# Designing a nanobody against a Bacteroidota NADAR family protein

The target is a NADAR family protein from Bacteroidota, or possibly one domain of it.

Target sequence: MSIWFKKVKEEYGWMGNMAPYPIKFDGKVWLTSEALFQGMRYDVVGIKEIIRSEKSPMGAKMKAKKFKDQMVVVPMSAEDVENMRKCVRMKFDQHPELKKELMKTKGVFIYEDIGNRNGERHKFWGAKKISENEGDGQNMMGKILMELRDEYLME

The site combines helices and loops, with a hydrophobic stretch among charged residues. The binder is a 121-residue nanobody, numbered sequentially along its chain.

Starting design: QVQLVESGGGLVQAGGSLRLSCAASGYTDSIDVYGWFRQAPGKEREGVAAMYEKTGRALYADSVKGRFTISRDKGKNTVYLQMDSLKPEDTATYYCAADEGGSLAFPDYHWGQGTQVTVSS

This is the structural model for those sequences.
């Protein structure tokens, strides 16, 4: 009775930040929530634009990596997590079919599946699958999605 | 391989100060970021401070900005977290962390075992 989302092309791939659901923010279009999240870690407009202009979410991550010494947010801080909440909310607010699909998951626990990856950052945002209903990790992405779902269900 | 050992935790009254130490050993020449994280009981682990080894630039979570200071003594291979004006909300296990040249968005931290800080009202 749990959802484990991982790859964009799989059944629940739309839950992930790599999924191609553009977000309009501050008069500009960001191709994925991943790109917007990475951009929110900087306050220099030039760096934000380099990240935003990437054609893929992996490209956006790689460009952000190049500028890591200019980040203005401590990774995995409360501010970093709040930025992720904002990105995810905007994605689902701006794509009503995704909002409806998320609400259909009422009562189901959601995990971001980190697969064979091992670093502690992966266990912060997602979890390593132990069994269908048990993960090793903080699963902050799954928690954000479930929080948003529950807010929508209360509207 | 990098090994990190935290010390300096304890019980302190609200408004007091503590200095945490993190002794780093092993292959430390490749570390490009030191950080401090904390985890209160029943809460998620969160980053509170980071420092870039090359430049010394420091960043702080909003909840600790102006009260906590991260610093490093290169001669002793030790990272410090000076915690002033402590609040009961700062009660947590504090972890030292180091990243060996990865992305800050997805650092591959080495972690210490943690040191307990308890702030009484």
């Amino acid at each position: 009775m749990s959802i484990w989302f991982k790859k964009v092309k799989e059944e629940y791939g739309w839950m992930g930040n790599m999924a191609p659901y553009p977000i309009k923010f501050d008069g500009k279009v960001w191709l994925t929530s991943e790109a917007l999240f990475q951009g929110m870690r900087y306050d220099v407009v030039g760096i934000k634009e380099i990240i935003r202009s990437e054609k893929s979410p992996m490209g956006a991550k790689m460009k952000a990596k190049k500028f890591k010494d200019q980040m203005v947010v401590v990774p995995m801080s409360a501010e970093d997590v709040e930025n992720m909440r904002k990105c995810v909310r905007m994605k689902f607010d701006q794509h009503p079919e995704l909002k409806k699909e998320l609400m259909k998951t009422k009562g189901v626990f959601i995990y971001e599946d980190i697969g064979n990856r091992n670093g502690e950052r992966h266990k912060f945002w997602g979890a390593k699958k132990i069994s269908e209903n048990e993960g090793d990790g903080q699963n902050m992405m799954g928690k954000i999605l479930m929080e948003l779902r529950d807010e929508y269900l209360m509207e | 391989q990098v090994q990190l050992v935290e010390s300096g935790g304890g019980l302190v009254q609200a408004g007091g100060s503590l200095r945490l130490s993190c002794a780093a050993s092993g292959y430390t020449d490749s570390i490009d970021v030191y950080g401090w994280f904390r985890q209160a009981p029943g809460k998620e682990r969160e980053g509170v401070a980071a420092m870039y080894e090359k430049t010394g630039r420091a960043l702080y979570a909003d909840s600790v900005k102006g009260r906590f200071t991260i610093s490093r003594d290169k001669g002793k291979n030790t990272v410090y977290l000076q915690m002033d004006s402590l609040k009961p909300e700062d009660t947590a296990t504090y972890y030292c962390a180091a990243d060996e040249g990865g992305s800050l968005a997805f650092p591959d931290y080495h972690w210490g075992q943690g040191t307990q800080v308890t702030v009484s009202s």

At the start, the binder's Phe37 and Gly47 meet target Met76, its Glu44 forms a salt bridge with target Lys143, and its CDR loops gather around target Lys68 and Met71. Every structure and binding outcome here is a model's prediction, with nothing measured experimentally. Each mutant is compared with its parent, the best design so far.

## Gly101Lys + Ala105Ser

With Gly101Lys + Ala105Ser installed, the nanobody is predicted to be a better binder. In CDR3, Gly101 grazes target Lys68, while Lys101 finds no steady partner. Ala105 only brushes target Gln38, Arg41 and Met71, whereas Ser105 rests against target Arg121. That contact may help, though the mutations are not tested separately. Both carry forward.

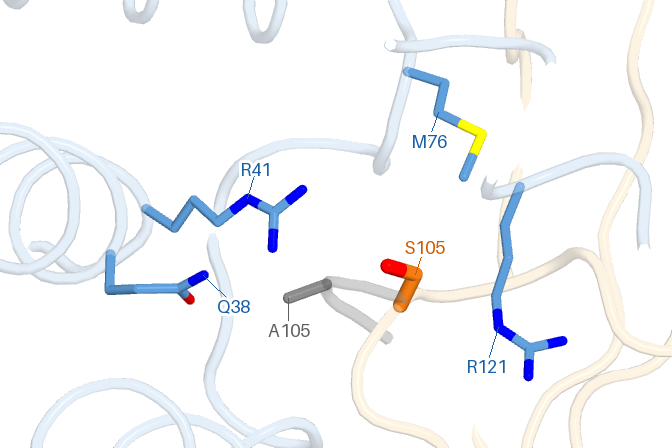
Ala105Ser near target Gln38, Arg41, Met76 and Arg121, with old side chains gray, new ones orange and target residues blue. Throughout, dashed lines are the polar contacts of just the one model drawn; the text goes by what most predictions agree on, which may be fewer bonds.

## Phe106Pro + Pro107Asp

The Phe106Pro + Pro107Asp mutant, set against the parent, is a stronger binder in the model. These CDR3 positions give up packing around target Lys68, Met71 and Pro75, and their backbone instead hydrogen-bonds to target His122 and Arg121. The binder's Glu100 gains a backbone bond to target Lys68, its Asp108 reaches target Gly119, and its Arg45 trades target Gln138 for Glu120. The loop appears to settle into a better arrangement, and this mutant becomes the parent.

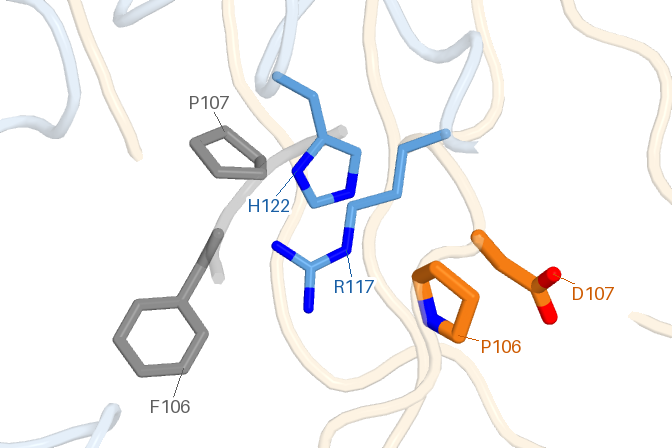
Phe106Pro + Pro107Asp with target Arg117 and His122, the old binder overlaid on the new pose.

## Leu59Gln + Ser103Arg

Predicted engagement of the target by the Leu59Gln + Ser103Arg mutant falls sharply, and no reliable pose emerges. In the parent, CDR2's Leu59 lies on target Met71, Val72 and Val73, a greasy patch probably ill suited to glutamine. Ser103 in CDR3 grazes target Lys65, which arginine could repel. Either mutation may be responsible.

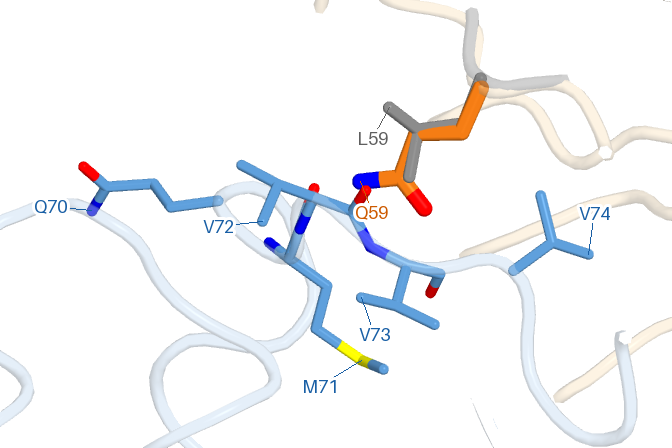
Leu59Gln overlaid on the parent's pose, beside target Gln70 through Val74.

## Val33Thr + Arg57Val

With Val33Thr + Arg57Val in place, the target is predicted to be engaged far worse, without a dependable pose. Val33 in CDR1 has no steady target contact. Arg57 in CDR2 hydrogen-bonds to the backbone of target Asp69 and Met71 and lies against Gln70. Valine's side chain cannot make those bonds, a plausible cause of the loss.

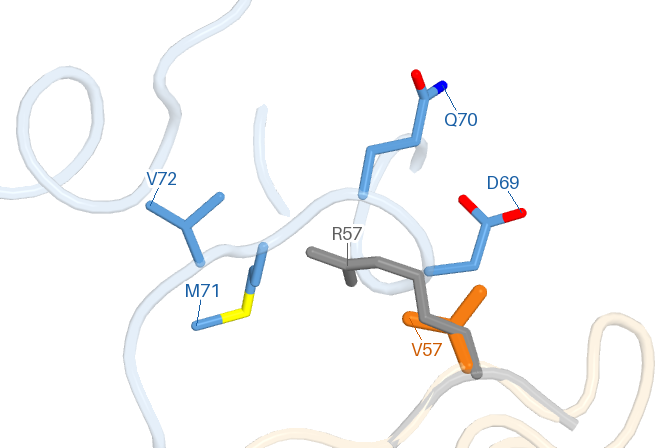
Arg57Val overlaid on the parent's pose, beside target Asp69 through Val72.

## Tyr52Thr + Leu104Phe

The mutations are Tyr52Thr + Leu104Phe, and the predicted outcome is a steep decline, with the pose unresolved. CDR2's Tyr52 covers target Lys68 and Asp69 and hydrogen-bonds to the Lys68 backbone. Threonine is probably too short to do both. CDR3's Leu104 only skims target Met62, though a bulkier ring there could also interfere.

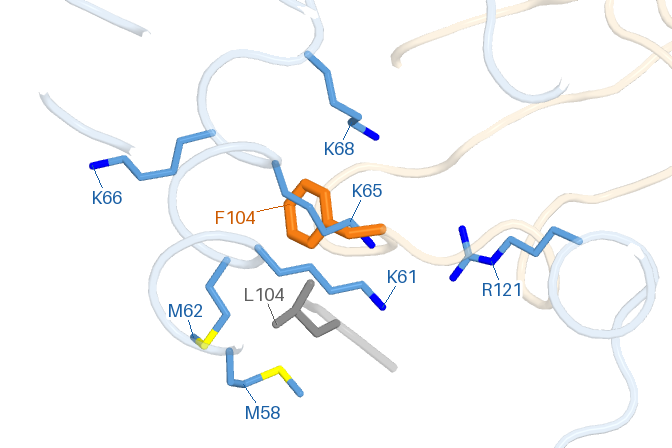
Leu104Phe overlaid on the parent's pose, near target Met58, Lys61, Met62, Lys65, Lys68 and Arg121.

## Asp107Ser + Asp108Ser

With Asp107Ser + Asp108Ser installed, the nanobody is expected to be a much poorer binder. Asp107's backbone bond to target Arg121 disappears, as do Asp108's bonds to the backbone of target Glu120 and Arg121. The serines hardly reach this region, and the binder's Arg45 and Tyr109 return to their starting partners, target Gln138 and Met76. CDR3 seems to lose its anchor.

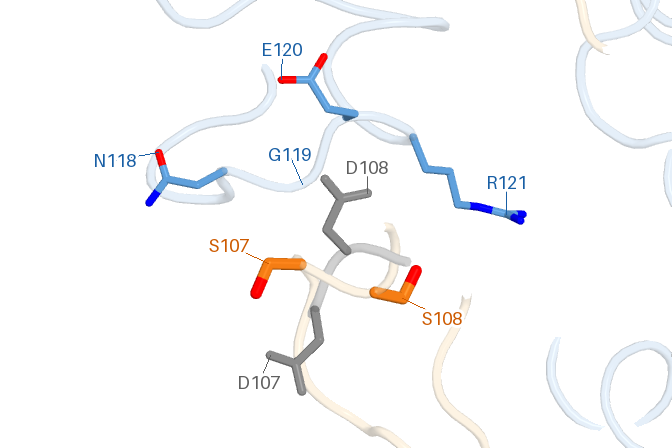
Asp107Ser + Asp108Ser beside target Asn118 through Arg121.

## Asp32Tyr + Gly102Thr + Asp108Lys

The Asp32Tyr + Gly102Thr + Asp108Lys mutant is computed to bind far more weakly than the parent, and cannot be placed with confidence. Tyrosine cannot keep the salt bridge from CDR1's Asp32 to target Lys68. Lysine replaces Asp108's hydrogen-bond acceptor with a positive charge near target Arg121. Gly102 only grazes target Lys65, but threonine may restrict the loop. The blame cannot be divided.

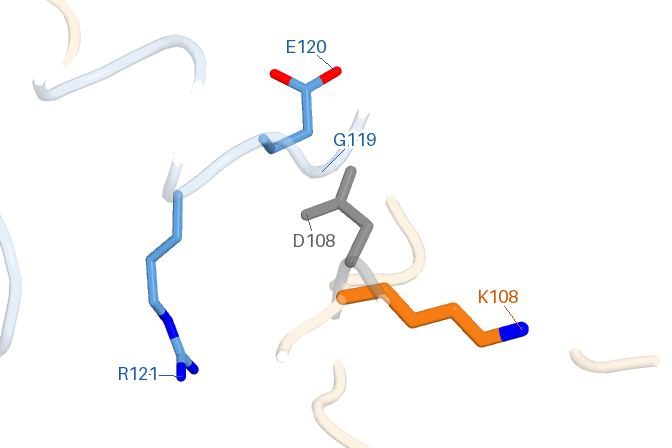
Asp108Lys beside target Gly119, Glu120 and Arg121.

## Arg57Phe + Pro106Phe + Asp107Asn

Modelled engagement by the Arg57Phe + Pro106Phe + Asp107Asn mutant drops steeply, leaving no trustworthy pose. Like valine, phenylalanine cannot supply Arg57's bonds to the backbone of target Asp69 and Met71. The other mutations may also disturb the CDR3 backbone where it bonds to target Arg121 and His122.

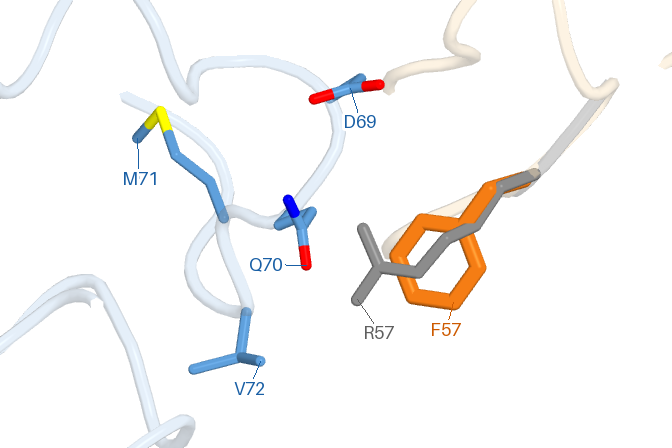
Arg57Phe overlaid on the parent's pose, beside target Asp69 through Val72.

## Leu59Asn + Asp99Asn + Tyr109Phe

With Leu59Asn + Asp99Asn + Tyr109Phe in place, predicted binding is far worse than the parent's, and the pose is uncertain. A polar amide again replaces the leucine on target Met71 through Val73. In CDR3, Asp99 loses the charge that pairs with target Lys68, and Tyr109, which rests on target Arg121, loses its hydroxyl. Any of these could contribute.

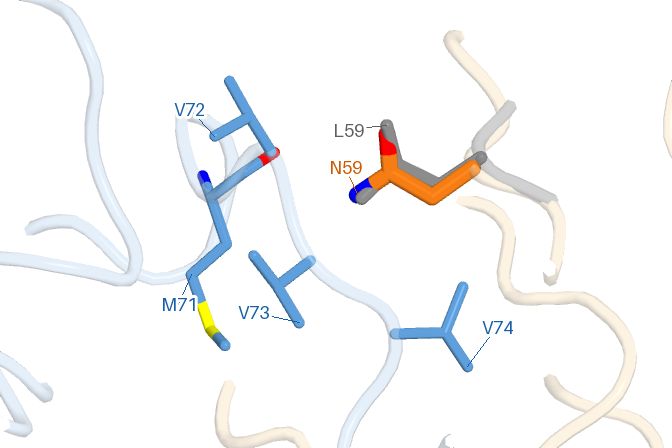
Leu59Asn overlaid on the parent's pose, beside target Met71 through Val74.

## Asp32Glu + Leu104Phe

The mutations are Asp32Glu + Leu104Phe, and the computed outcome is a large decline. The pose shifts: Glu32 keeps the negative charge but loses the bridge to target Lys68, Phe104 moves onto target Met18 and Pro57, and the binder's Leu59 leaves target Met71. The new aromatic packing apparently does not compensate for the displacement.

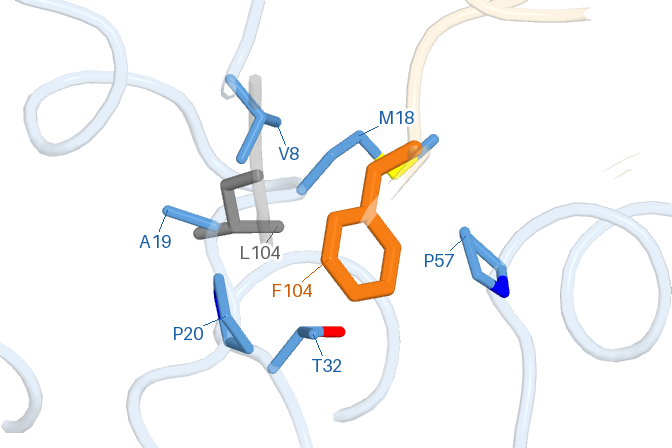
Asp32Glu's companion mutation Leu104Phe near target Val8, Met18, Ala19, Pro20, Thr32 and Pro57, the old binder overlaid on the new pose.

## Gly102Asp + Pro106Asn + Asp107Ser

With Gly102Asp + Pro106Asn + Asp107Ser installed, the nanobody is predicted to be a superior binder. Asp102, like glycine, only brushes target Lys65. Asn106 lies against target Arg117, and the backbone bond to target His122 passes from position 106 to Ser107, replacing that position's bond to target Arg121. Ser107 is thus acceptable here, which suggests that losing Asp108 drove the earlier double-serine decline. All three mutations enter the new parent.

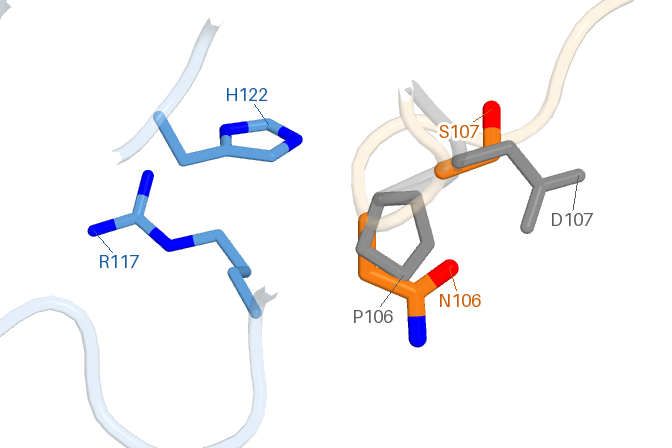
Pro106Asn + Asp107Ser beside target Arg117 and His122.

## Lys54Asp + Asn106Phe

The Lys54Asp + Asn106Phe mutant, set against this parent, is a much weaker binder in the model. CDR2 position 54 has no steady target contact before or after. Phe106 stays on target Arg117 and even adds a backbone bond to target His122, so the contacts do not explain the drop.

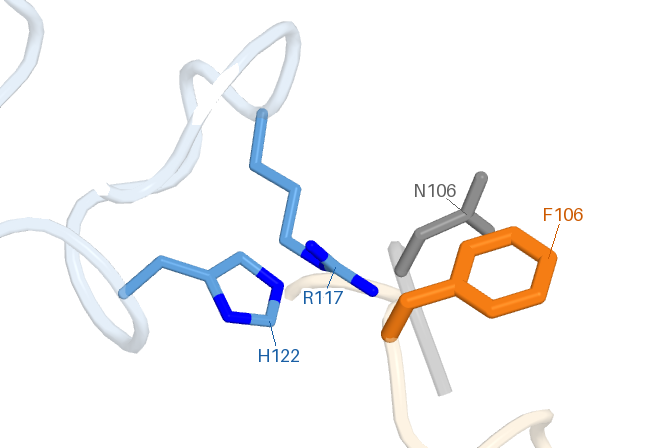
Asn106Phe beside target Arg117 and His122.

## Lys54Asp + Ser105Ala + Ser107Pro

Predicted engagement by the Lys54Asp + Ser105Ala + Ser107Pro mutant wanes greatly. Asp54 again has no steady partner, and Ala105 loses serine's light touch on target His122. Pro107 loses the backbone bond to that histidine, perhaps because proline lacks an amide hydrogen and restricts the chain. The binder's Arg45 also leaves target Glu120, while its Tyr109 settles on target Met76.

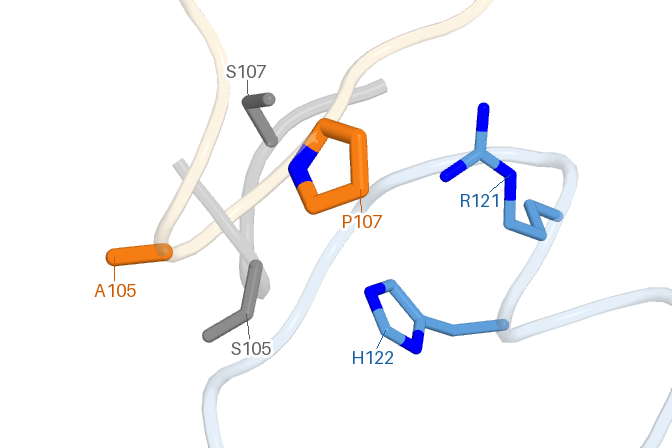
Ser105Ala + Ser107Pro beside target Arg121 and His122.

## Tyr52Arg + Asn106Leu

With Tyr52Arg + Asn106Leu in place, the target is expected to be engaged far less well. Arg52 still lies on target Asp69 but loses both the packing and the hydrogen bond at target Lys68, whose charge may repel it. Leu106 remains on target Arg117, while Ser107's backbone bond switches from target His122 to Arg121.

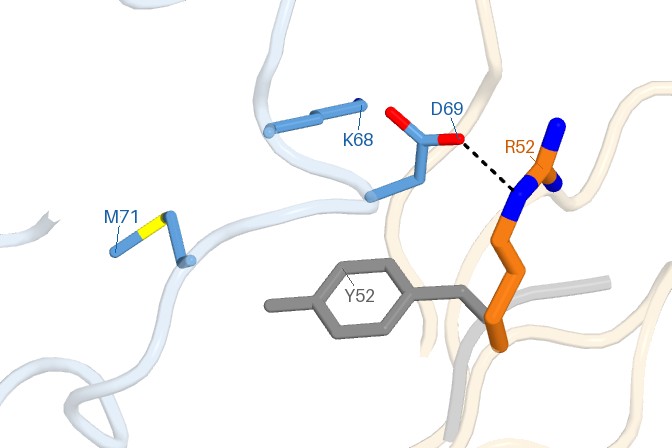
Tyr52Arg beside target Lys68, Asp69 and Met71.

## Asp32Asn + Leu59Ile + Tyr109His

The mutations are Asp32Asn + Leu59Ile + Tyr109His, and predicted binding declines sharply as the pose shifts. Neutral Asn32 only grazes target Lys68, and the binder's Glu100 loses its bond there too. Ile59 keeps target Val72 but trades Met71 for Val74, and His109 slides from target Arg121 to Glu120. Framework contacts with target Gln138 and Glu120 are also lost. Even modest substitutions, taken together, seem to unseat the binder.

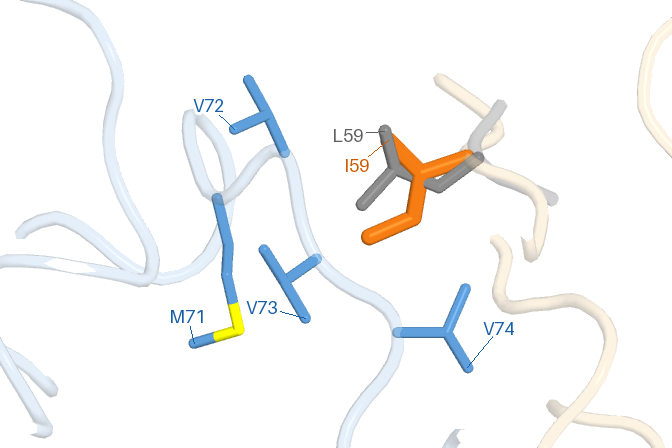
Leu59Ile beside target Met71 through Val74.

## Asp99Tyr + Asn106His

With Asp99Tyr + Asn106His installed, the nanobody is computed to be a far inferior binder, with no credible pose. The parent's Asp99 forms salt bridges with target Lys68 and Arg121, linking two parts of the site in a way tyrosine cannot. That is a likely cause, though replacing Asn106 against target Arg117 may contribute.

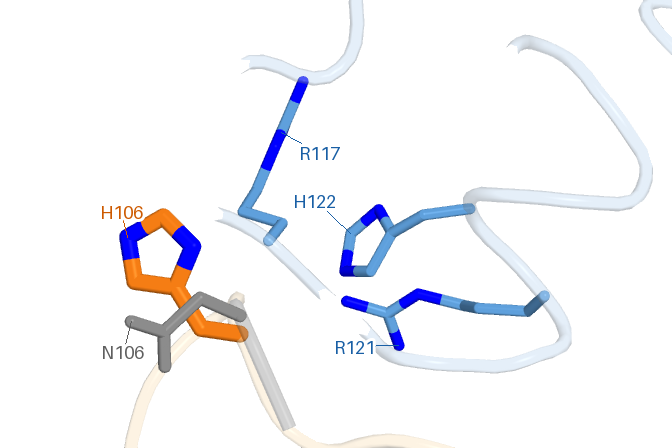
Asn106His near target Arg117, Arg121 and His122.

## The resulting design and what the target favors

The best design is the Gly102Asp + Pro106Asn + Asp107Ser mutant. Relative to the start it carries Gly101Lys + Gly102Asp + Ala105Ser + Phe106Asn + Pro107Ser, all in CDR3. It is predicted to bind far better than the start, with a confidently modelled interface.

Final design: QVQLVESGGGLVQAGGSLRLSCAASGYTDSIDVYGWFRQAPGKEREGVAAMYEKTGRALYADSVKGRFTISRDKGKNTVYLQMDSLKPEDTATYYCAADEKDSLSNSDYHWGQGTQVTVSS

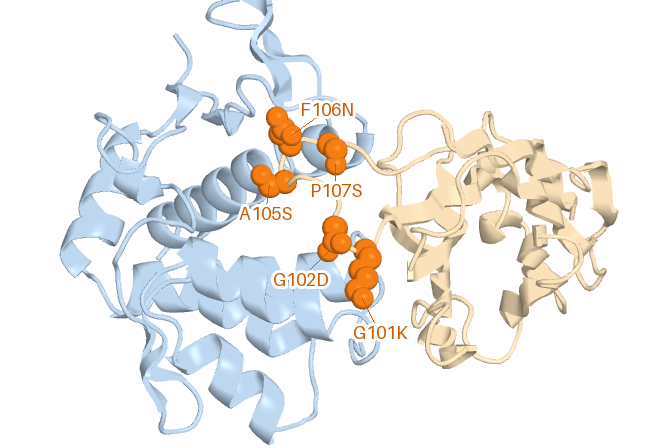
The whole final complex, with the target pale blue, the binder pale orange and side chains that differ from the start as orange spheres.

The predictions favor short acidic side chains at binder positions 32 and 99, paired with target Lys68 and, for Asp99, also Arg121. In CDR2 they favor Tyr52 and Arg57, which hydrogen-bond to the target backbone between Lys68 and Met71, and hydrophobic Leu59 on target Met71 and Val72. In CDR3 they favor Asp108 bonded to the backbone of target Glu120 and Arg121, Tyr109 on target Arg121, and a small polar Asn106 and Ser107 pair meeting target Arg117 and His122. Framework contacts with target Met76, Glu79, Glu120 and Lys143 complete the interface, though the binder residues making them are never mutated.

Because every mutant combines mutations, these preferences are inferences. The predictions argue against removing the acidic anchors, replacing Tyr52, Arg57 or Leu59, or introducing Phe104 or Asp54. The predicted gains come from reshaping the middle of CDR3 while keeping the anchors around it.